Designing a minibinder against a Nitratireductor RelE/ParE family toxin

An arginine projecting from a strand, beside loops containing proline and valine, marked this site on a type II toxin-antitoxin system RelE/ParE family toxin from Nitratireductor. Every structure and binding outcome here was computed, not measured.

Target: MALKVKFESADEFKLAWADYGLSEDALSLLKRNIARNPVIGKASKNDPQIRRCRFRQHVVAYTVLDTNLDKGEVVIWLLNVTPAQEPQSALGRWSRRALAGAAWVMRFRRGDLPGDDDDE

Starting binder: MSSDEEELEEFIRRYVRRLEKMGVSPELIKEAVRLLRKAFRRFRSTRKFKNLRAFLYDAKIVLITISVQVAGGELDEETIERHFSELLEA

The predicted pose of the binder on its target:
């Protein structure tokens, strides 16, 4: 019963990925790297649910959600991406916003009511 | 037992069941739990993590990584220790 890994992308991630001219082949490689080793990114003290990993000349923010773990599924949300040379404060801010949206979408799809999911 | 220790034990119970469902052998689950408890004692003595919640998020990702890799059939004590290495550096 192998654990299935599914990917989702926040709107901000999709727009940034395209704006930086990153290809679909690069995205497939990024997804493969994270799926085979979800610990590859590092969380900070302030953003425990958000992991950041270096990918080429960029930093990718993602989260691993286990809301469907009882069904053998983990969903990894790609939250945002920024050039590695730029200050990372905006990455943290927008990734937290994207995480809140991702958590809500996952609860809605599961049929849970929104409103008390503060710790995701 | 402290409130943090109670929360850790609840986390262990939840994720041991998940590891069993994912096909991790009892021997490897025992080793993962041993390493998690060791990491928790180190967390208590360092300032790497803001709070218990932050520690448990990293621990969750380690356990999910073990679960993803069990299908490859090469999961052993050395590999599990490697996945815990950042938690143990606390």
């Amino acid at each position: 019963m192998a654990l299935k890994v599914k990917f989702e992308s926040a709107d901000e991630f999709k727009l940034a990925w395209a704006d930086y001219g990153l290809s679909e082949d690069a995205l497939s490689l990024l997804k493969r790297n994270i799926a085979r080793n979800p610990v590859i990114g590092k969380a900070s003290k302030n953003d425990p649910q958000i992991r950041r990993c270096r990918f080429r000349q960029h930093v990718v923010a993602y989260t691993v959600l286990d809301t469907n773990l009882d069904k053998g599924e983990v969903v990894i949300w790609l939250l945002n991406v920024t050039p590695a040379q730029e200050p990372q404060s905006a990455l943290g801010r927008w990734s937290r916003r994207a995480l809140a949206g991702a958590a809500w979408v996952m609860r809605f799809r599961r049929g849970d009511l929104p409103g008390d999911d503060d710790d995701e | 037992m402290s409130s943090d220790e109670e929360e850790l034990e609840e986390f262990i119970r939840r994720y041991v069941r998940r590891l069993e469902k994912m096909g991790v052998s009892p021997e490897l689950i025992k080793e993962a739990v041993r390493l998690l408890r060791k990491a928790f004692r180190r967390f208590r003595s360092t300032r790497k993590f803001k709070n218990l919640r932050a520690f448990l998020y990293d621990a969750k990702i380690v356990l999910i990584t073990i679960s993803v890799q069990v299908a490859g059939g090469e999961l052993d004590e050395e590999t599990i220790e490697r996945h815990f290495s950042e938690l143990l550096e606390a």

In the starting model, the binder's helix 3 ran across target P38, V39, R51 and V64, while helix 1 reached target L3, D66 and L69. Each round began from the best design so far, and its changes were dropped unless I say they were kept.

1. The R47M/A54E/T65R variant, set against the starting design, was predicted to bind far more weakly. It could not be placed reliably. Loop residue R47 had made a backbone hydrogen bond to target K45; on helix 3, A54 had touched target P48 and T65 had nestled against target N37, P38 and V39. Crowding by arginine at 65 was one possible cause.

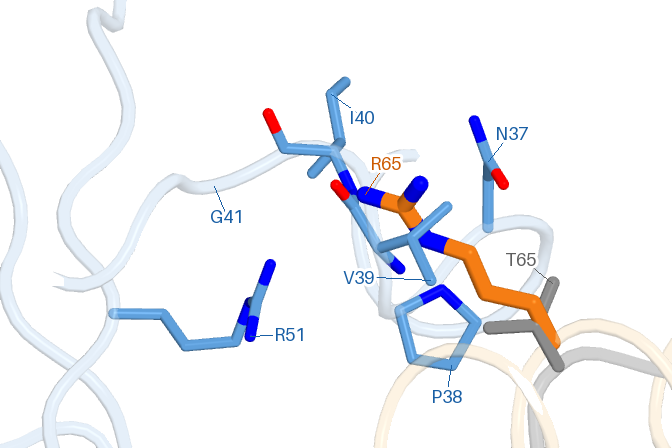
T65R overlaid on the earlier pose near target N37, P38 and V39, with the old side chain gray, the new orange and target residues blue. Each close-up shows one of several predicted models, with close polar atoms joined by dashes; the text goes by what most predictions agree on, which may be fewer bonds.

2. Once I61E/I64V/A71L was introduced, the modelled interaction weakened drastically. No dependable pose emerged. These helix 3 residues had supplied nonpolar contacts: I61 to target P38, V39, R51 and V64, I64 to target V64 and V74, and A71 to target A2. Burying a charge at 61 seemed the likeliest problem.

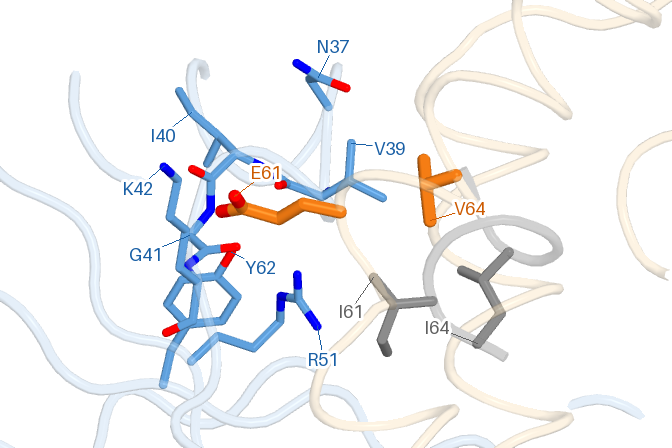
I61E/I64V overlaid on the earlier pose near target V39 and R51.

3. With Q69D, expected affinity fell steeply. The binding position became uncertain. On helix 3, Q69 had hydrogen-bonded to the backbone of target R36. Aspartate is shorter and lacks glutamine's amide donor, so it probably could not replace that bond.

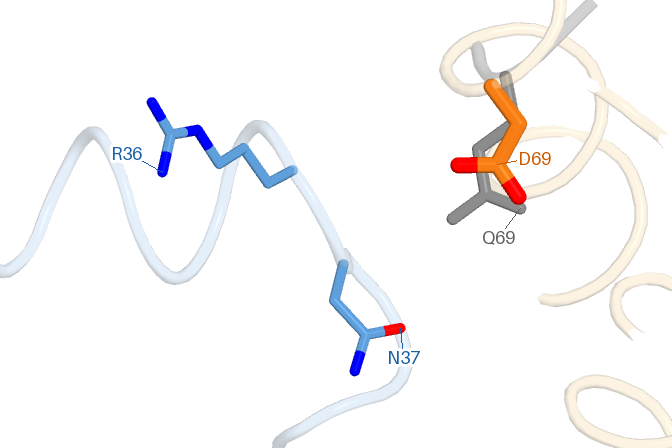
Q69D near target R36 and N37.

4. The K48E variant came out as a much weaker predicted binder. This loop lysine had only grazed target K45, and glutamate found no steady partner. Binder R18 even gained a salt bridge to target D70, so the contacts did not explain the drop.

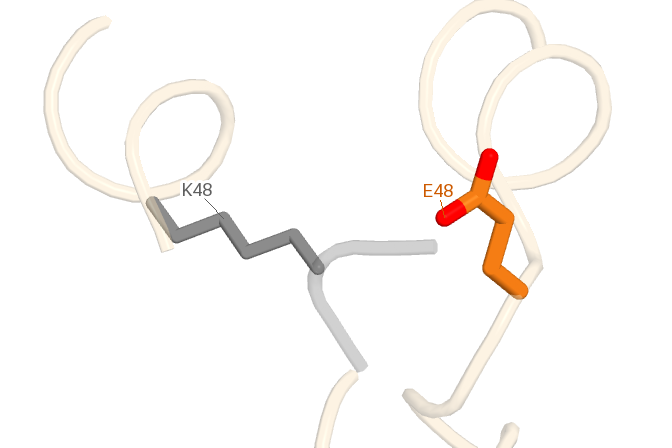
K48E, with the old binder overlaid on the new pose and no target residue close enough to draw.

5. Once M22Y was introduced, the modelled interaction strengthened. On helix 1, methionine had touched target L3. Tyrosine kept that contact, reached target L69 and hydrogen-bonded to its backbone. A broad ring with a polar tip apparently suited these two leucines. M22Y was kept.

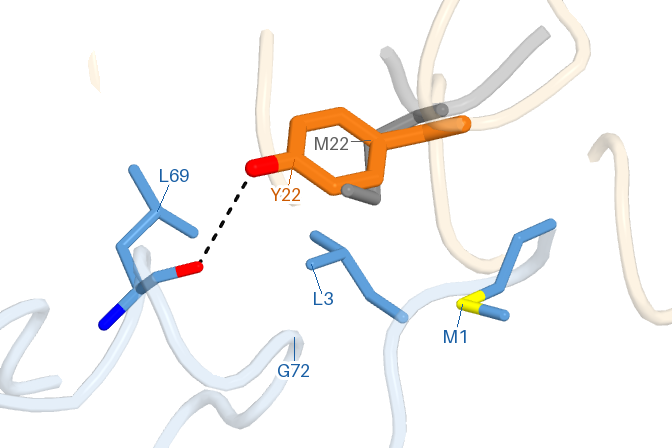
M22Y near target L3 and L69.

6. With Y22V/Y57M/H83V, expected affinity dropped sharply. The model gave no trustworthy placement. Besides Y22, this removed helix 3's Y57, which had lain against target P48 and Q49, and helix 4's H83, which had skimmed target N37 and V39. Losing both tyrosine rings may have cost too much surface.

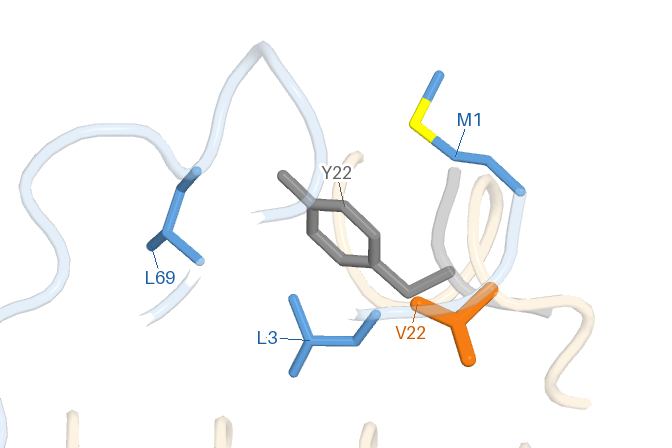
Y22V near target M1, L3 and L69.

7. The Y57H/D58N/K60T variant, set against the best design so far, was predicted to bind about equally. Along helix 3, H57 retained only target Q49. N58 exchanged a salt bridge to target R51 for hydrogen bonds to R51 and the target P48 backbone, while T60 touched target D66 without lysine's salt bridge. Neither charge pair appeared essential.

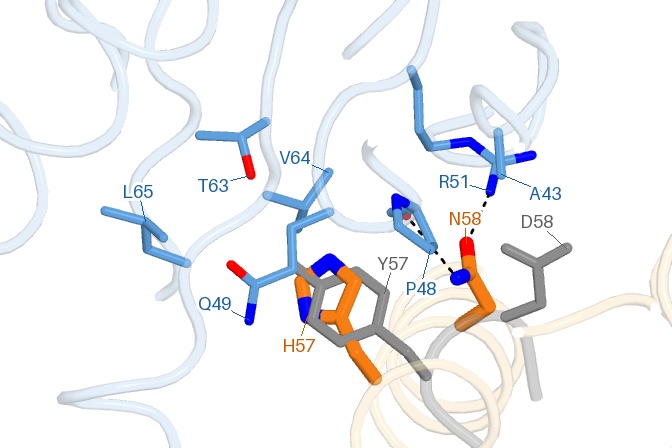
Y57H/D58N near target P48, Q49 and R51.

8. Once K21I/Y22R/I64T was introduced, the modelled interaction weakened greatly. No credible pose remained. Helix 1's K21 had shared a backbone hydrogen bond with target M1. The other changes put polar groups where Y22 had met the target leucines and I64 the target valines, plausibly spoiling both greasy patches.

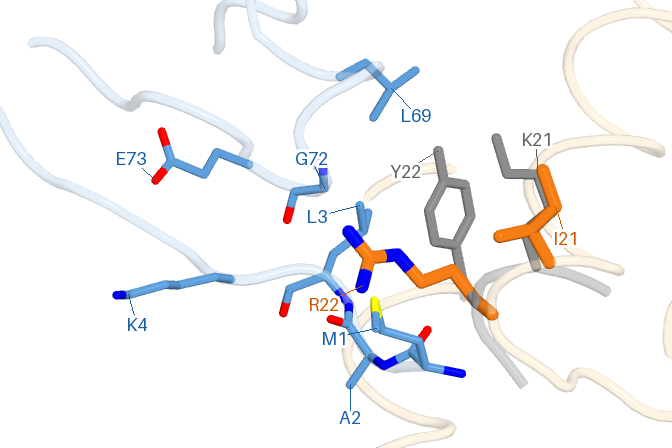
K21I/Y22R overlaid on the earlier pose near target M1, L3 and L69.

9. With R18Y, expected affinity stayed put. On helix 1, arginine had no steady partner in the current model, whereas tyrosine lay against target L69 and D70. Binder S67 lost target L3, perhaps offsetting the gain.

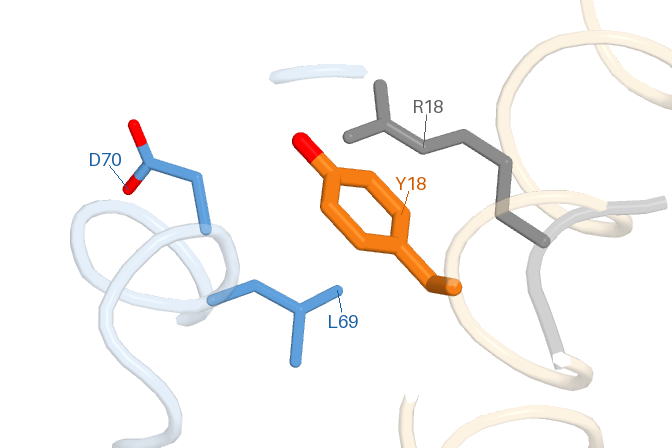
R18Y near target L69 and D70, with the old binder overlaid on the new pose.

10. The Y22H/D58M/S67L variant was a roughly equivalent predicted binder. H22 only brushed target M1 and L3, and M58 leaned on target R51 without a salt bridge. Helix 3's position 67 switched from target L3 to L69. That leucine contact, and new salt bridges from binder R18 to target D66 and D70, may have compensated.

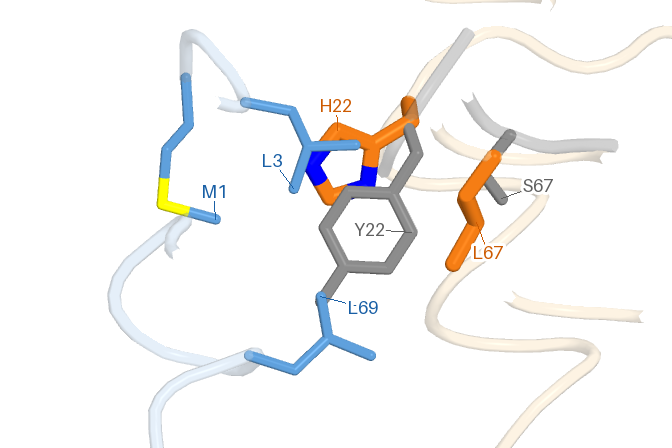
Y22H/S67L near target M1, L3 and L69.

11. Once D58N/I61V/V68I was introduced, the modelled interaction grew stronger. N58 again hydrogen-bonded to target P48 and R51. The smaller V61 released target V39 but held P38, R51 and V64, while the larger I68 traded target L3 for V5 and retained P38. Helix 3 may have seated better, though no single change could be credited. All three were kept.

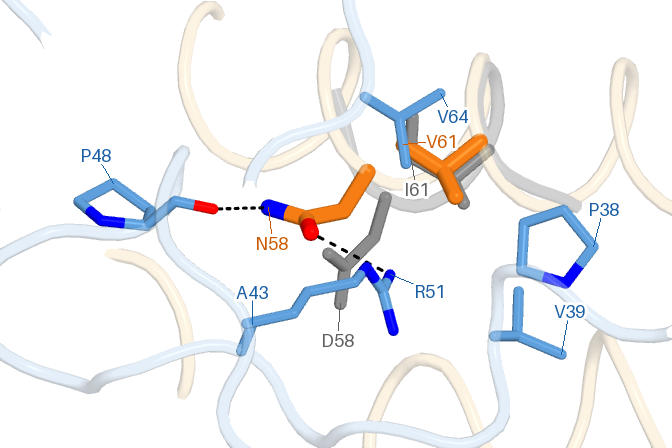
D58N/I61V near target P38, P48, R51 and V64.

12. With S67K, expected affinity decreased. Serine had touched target L3, and lysine added target L69, but binder Y22 lost its nonpolar contacts with target L69 and G72. Binder Y15 also lost its hydrogen bond to target D66. The long, charged side chain may have disturbed helix 1.

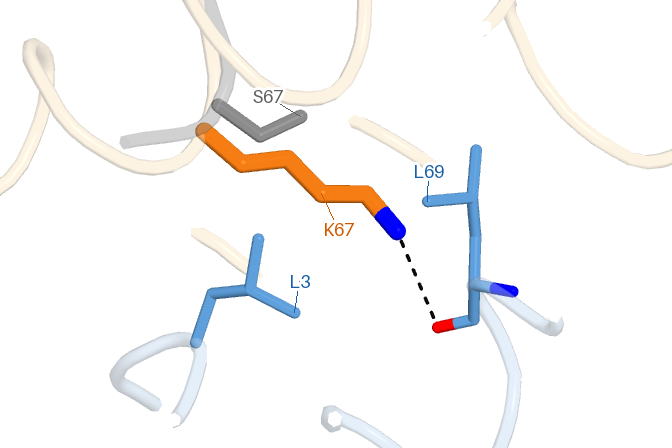
S67K near target L3 and L69.

13. The R18K/K21S/I68L variant was predicted to match the best design so far. K18 still touched target L69, and position 21 stayed marginal beside target M1. L68 retained target V5 and P38 and added L3, suggesting that either isomer fitted this nonpolar patch.

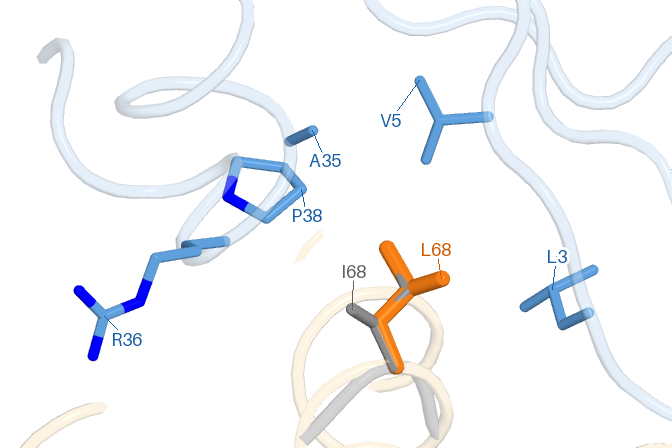
I68L near target L3, V5 and P38.

14. Once Y22H/A54L/Q69T was introduced, the modelled interaction weakened severely. H22 kept target L3 and bonded to the target M1 backbone but lost L69 and G72. L54 added target Q49 to P48. T69 lost glutamine's hydrogen bonds to target R36 and N37, making it my main suspect, given round 3 and histidine's tolerance in round 10.

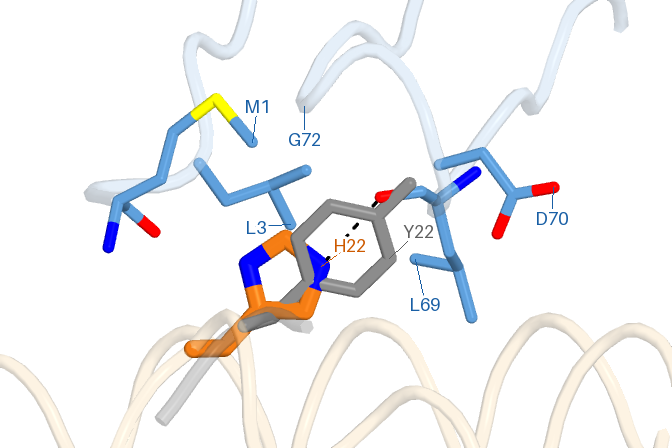
Y22H near target M1, L3 and L69.

15. With Y22W/N58D/K60F, expected affinity hardly moved. W22 covered both target leucines without tyrosine's hydrogen bond, and D58 restored the salt bridge to target R51. F60 exchanged a salt bridge for nonpolar contact with target V64 and D66. Added surface perhaps balanced the lost polar bonds.

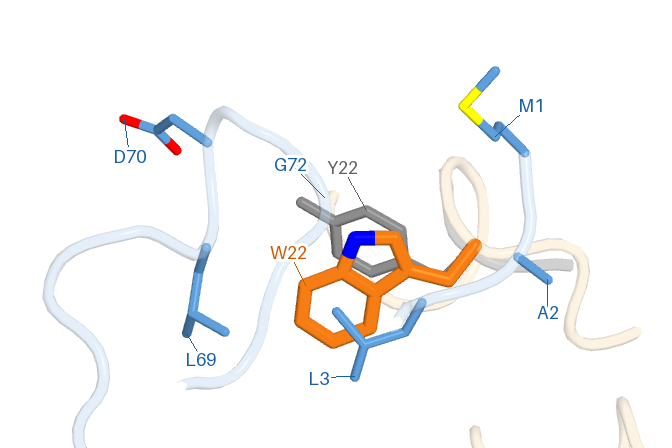
Y22W near target L3, L69 and G72.

16. The R18E/Y22F/Q69H variant was a weaker predicted binder. E18 nearly lost target L69 and brought negative charge toward target D66 and D70. F22 preserved the ring contacts without the hydrogen bond, and H69 bonded to target R36 but not N37. Any of these could have contributed.

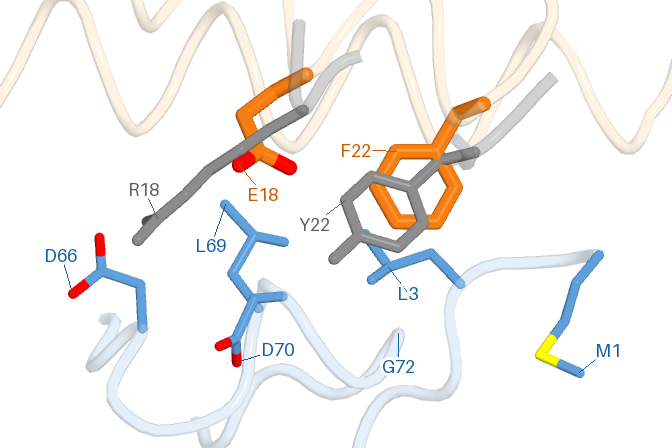
R18E/Y22F near target L3, D66, L69 and D70.

17. Once Y57H was introduced, the modelled interaction persisted much as before. Histidine kept target Q49 but gave up contact with P48 and hydrogen bonds to target Q49, T63 and V64. Those bonds evidently mattered less than they appeared to.

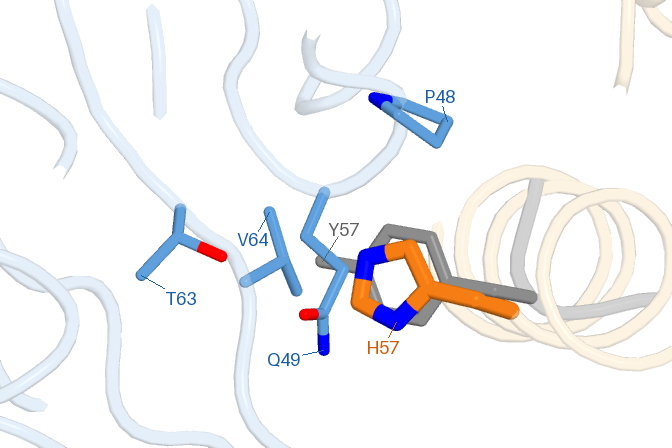
Y57H near target P48, Q49, T63 and V64.

18. With R18H/K21E/K60S, expected affinity held steady. H18 touched target L3 as well as L69, and E21 stayed peripheral. S60 lost the salt bridge to target D66, and binder Y22 let go of target L69. A new bridge from binder R14 to target D66 may have helped compensate.

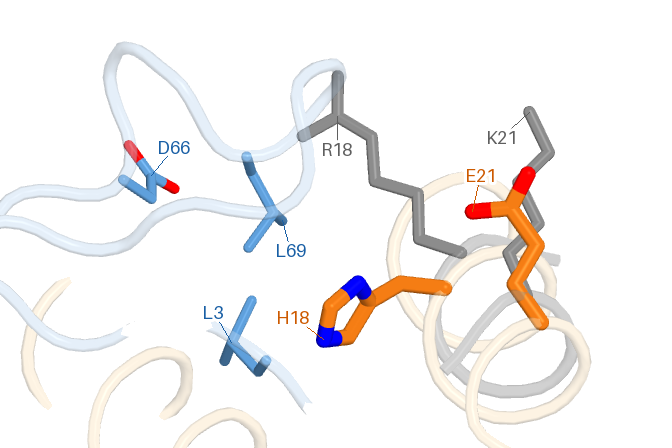
R18H/K21E near target L3, D66 and L69.

19. The R18Y variant, set against the best design so far, was again an equivalent predicted binder. Tyrosine kept arginine's contact with target L69 and added D70, while binder K21 and Y22 gained hydrogen bonds to the target backbone. The contacts did not explain the lack of benefit.

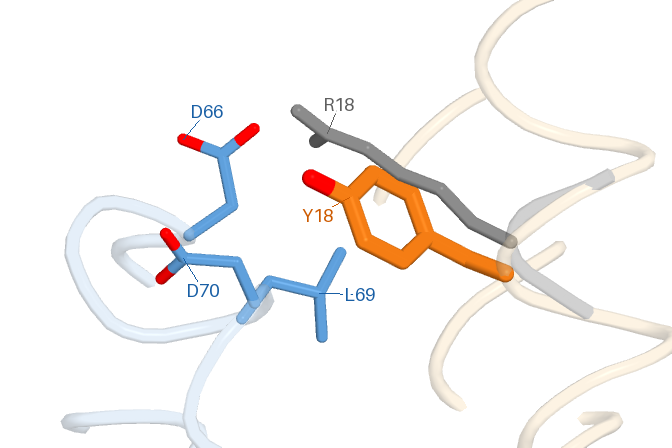
R18Y near target D66, L69 and D70.

The best design overall came from round 11 and carried M22Y/D58N/I61V/V68I. It had a confidently modelled interface and was predicted to bind better than the start.

Final binder: MSSDEEELEEFIRRYVRRLEKYGVSPELIKEAVRLLRKAFRRFRSTRKFKNLRAFLYNAKVVLITISIQVAGGELDEETIERHFSELLEA

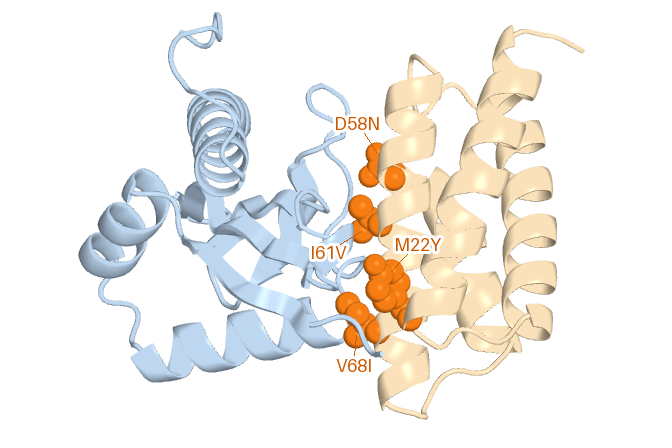
The final complex, with the target pale blue, the binder pale orange and side chains differing from the start as orange spheres.

For this target, the predictions favored a nonpolar face on binder helix 3: valine at 61 and isoleucine or leucine at 68 against target P38, with I64 against target V74 and a compact T65 beside target V39. They also favored glutamine at binder 69, reaching target R36 and N37, and a large aromatic at binder 22, over target L3 and L69. Tyrosine there gave the only improvement traceable to one change. Binder positions 18, 21, 57, 58 and 60 were more forgiving, with asparagine or aspartate at 58 both suiting target R51.

The clearest binder changes to avoid were Q69D, K48E and S67K, each predicted to weaken binding on its own. Charges at 22, 61 or 65 and smaller residues at 64 also looked unfavorable, but were only tested alongside other changes.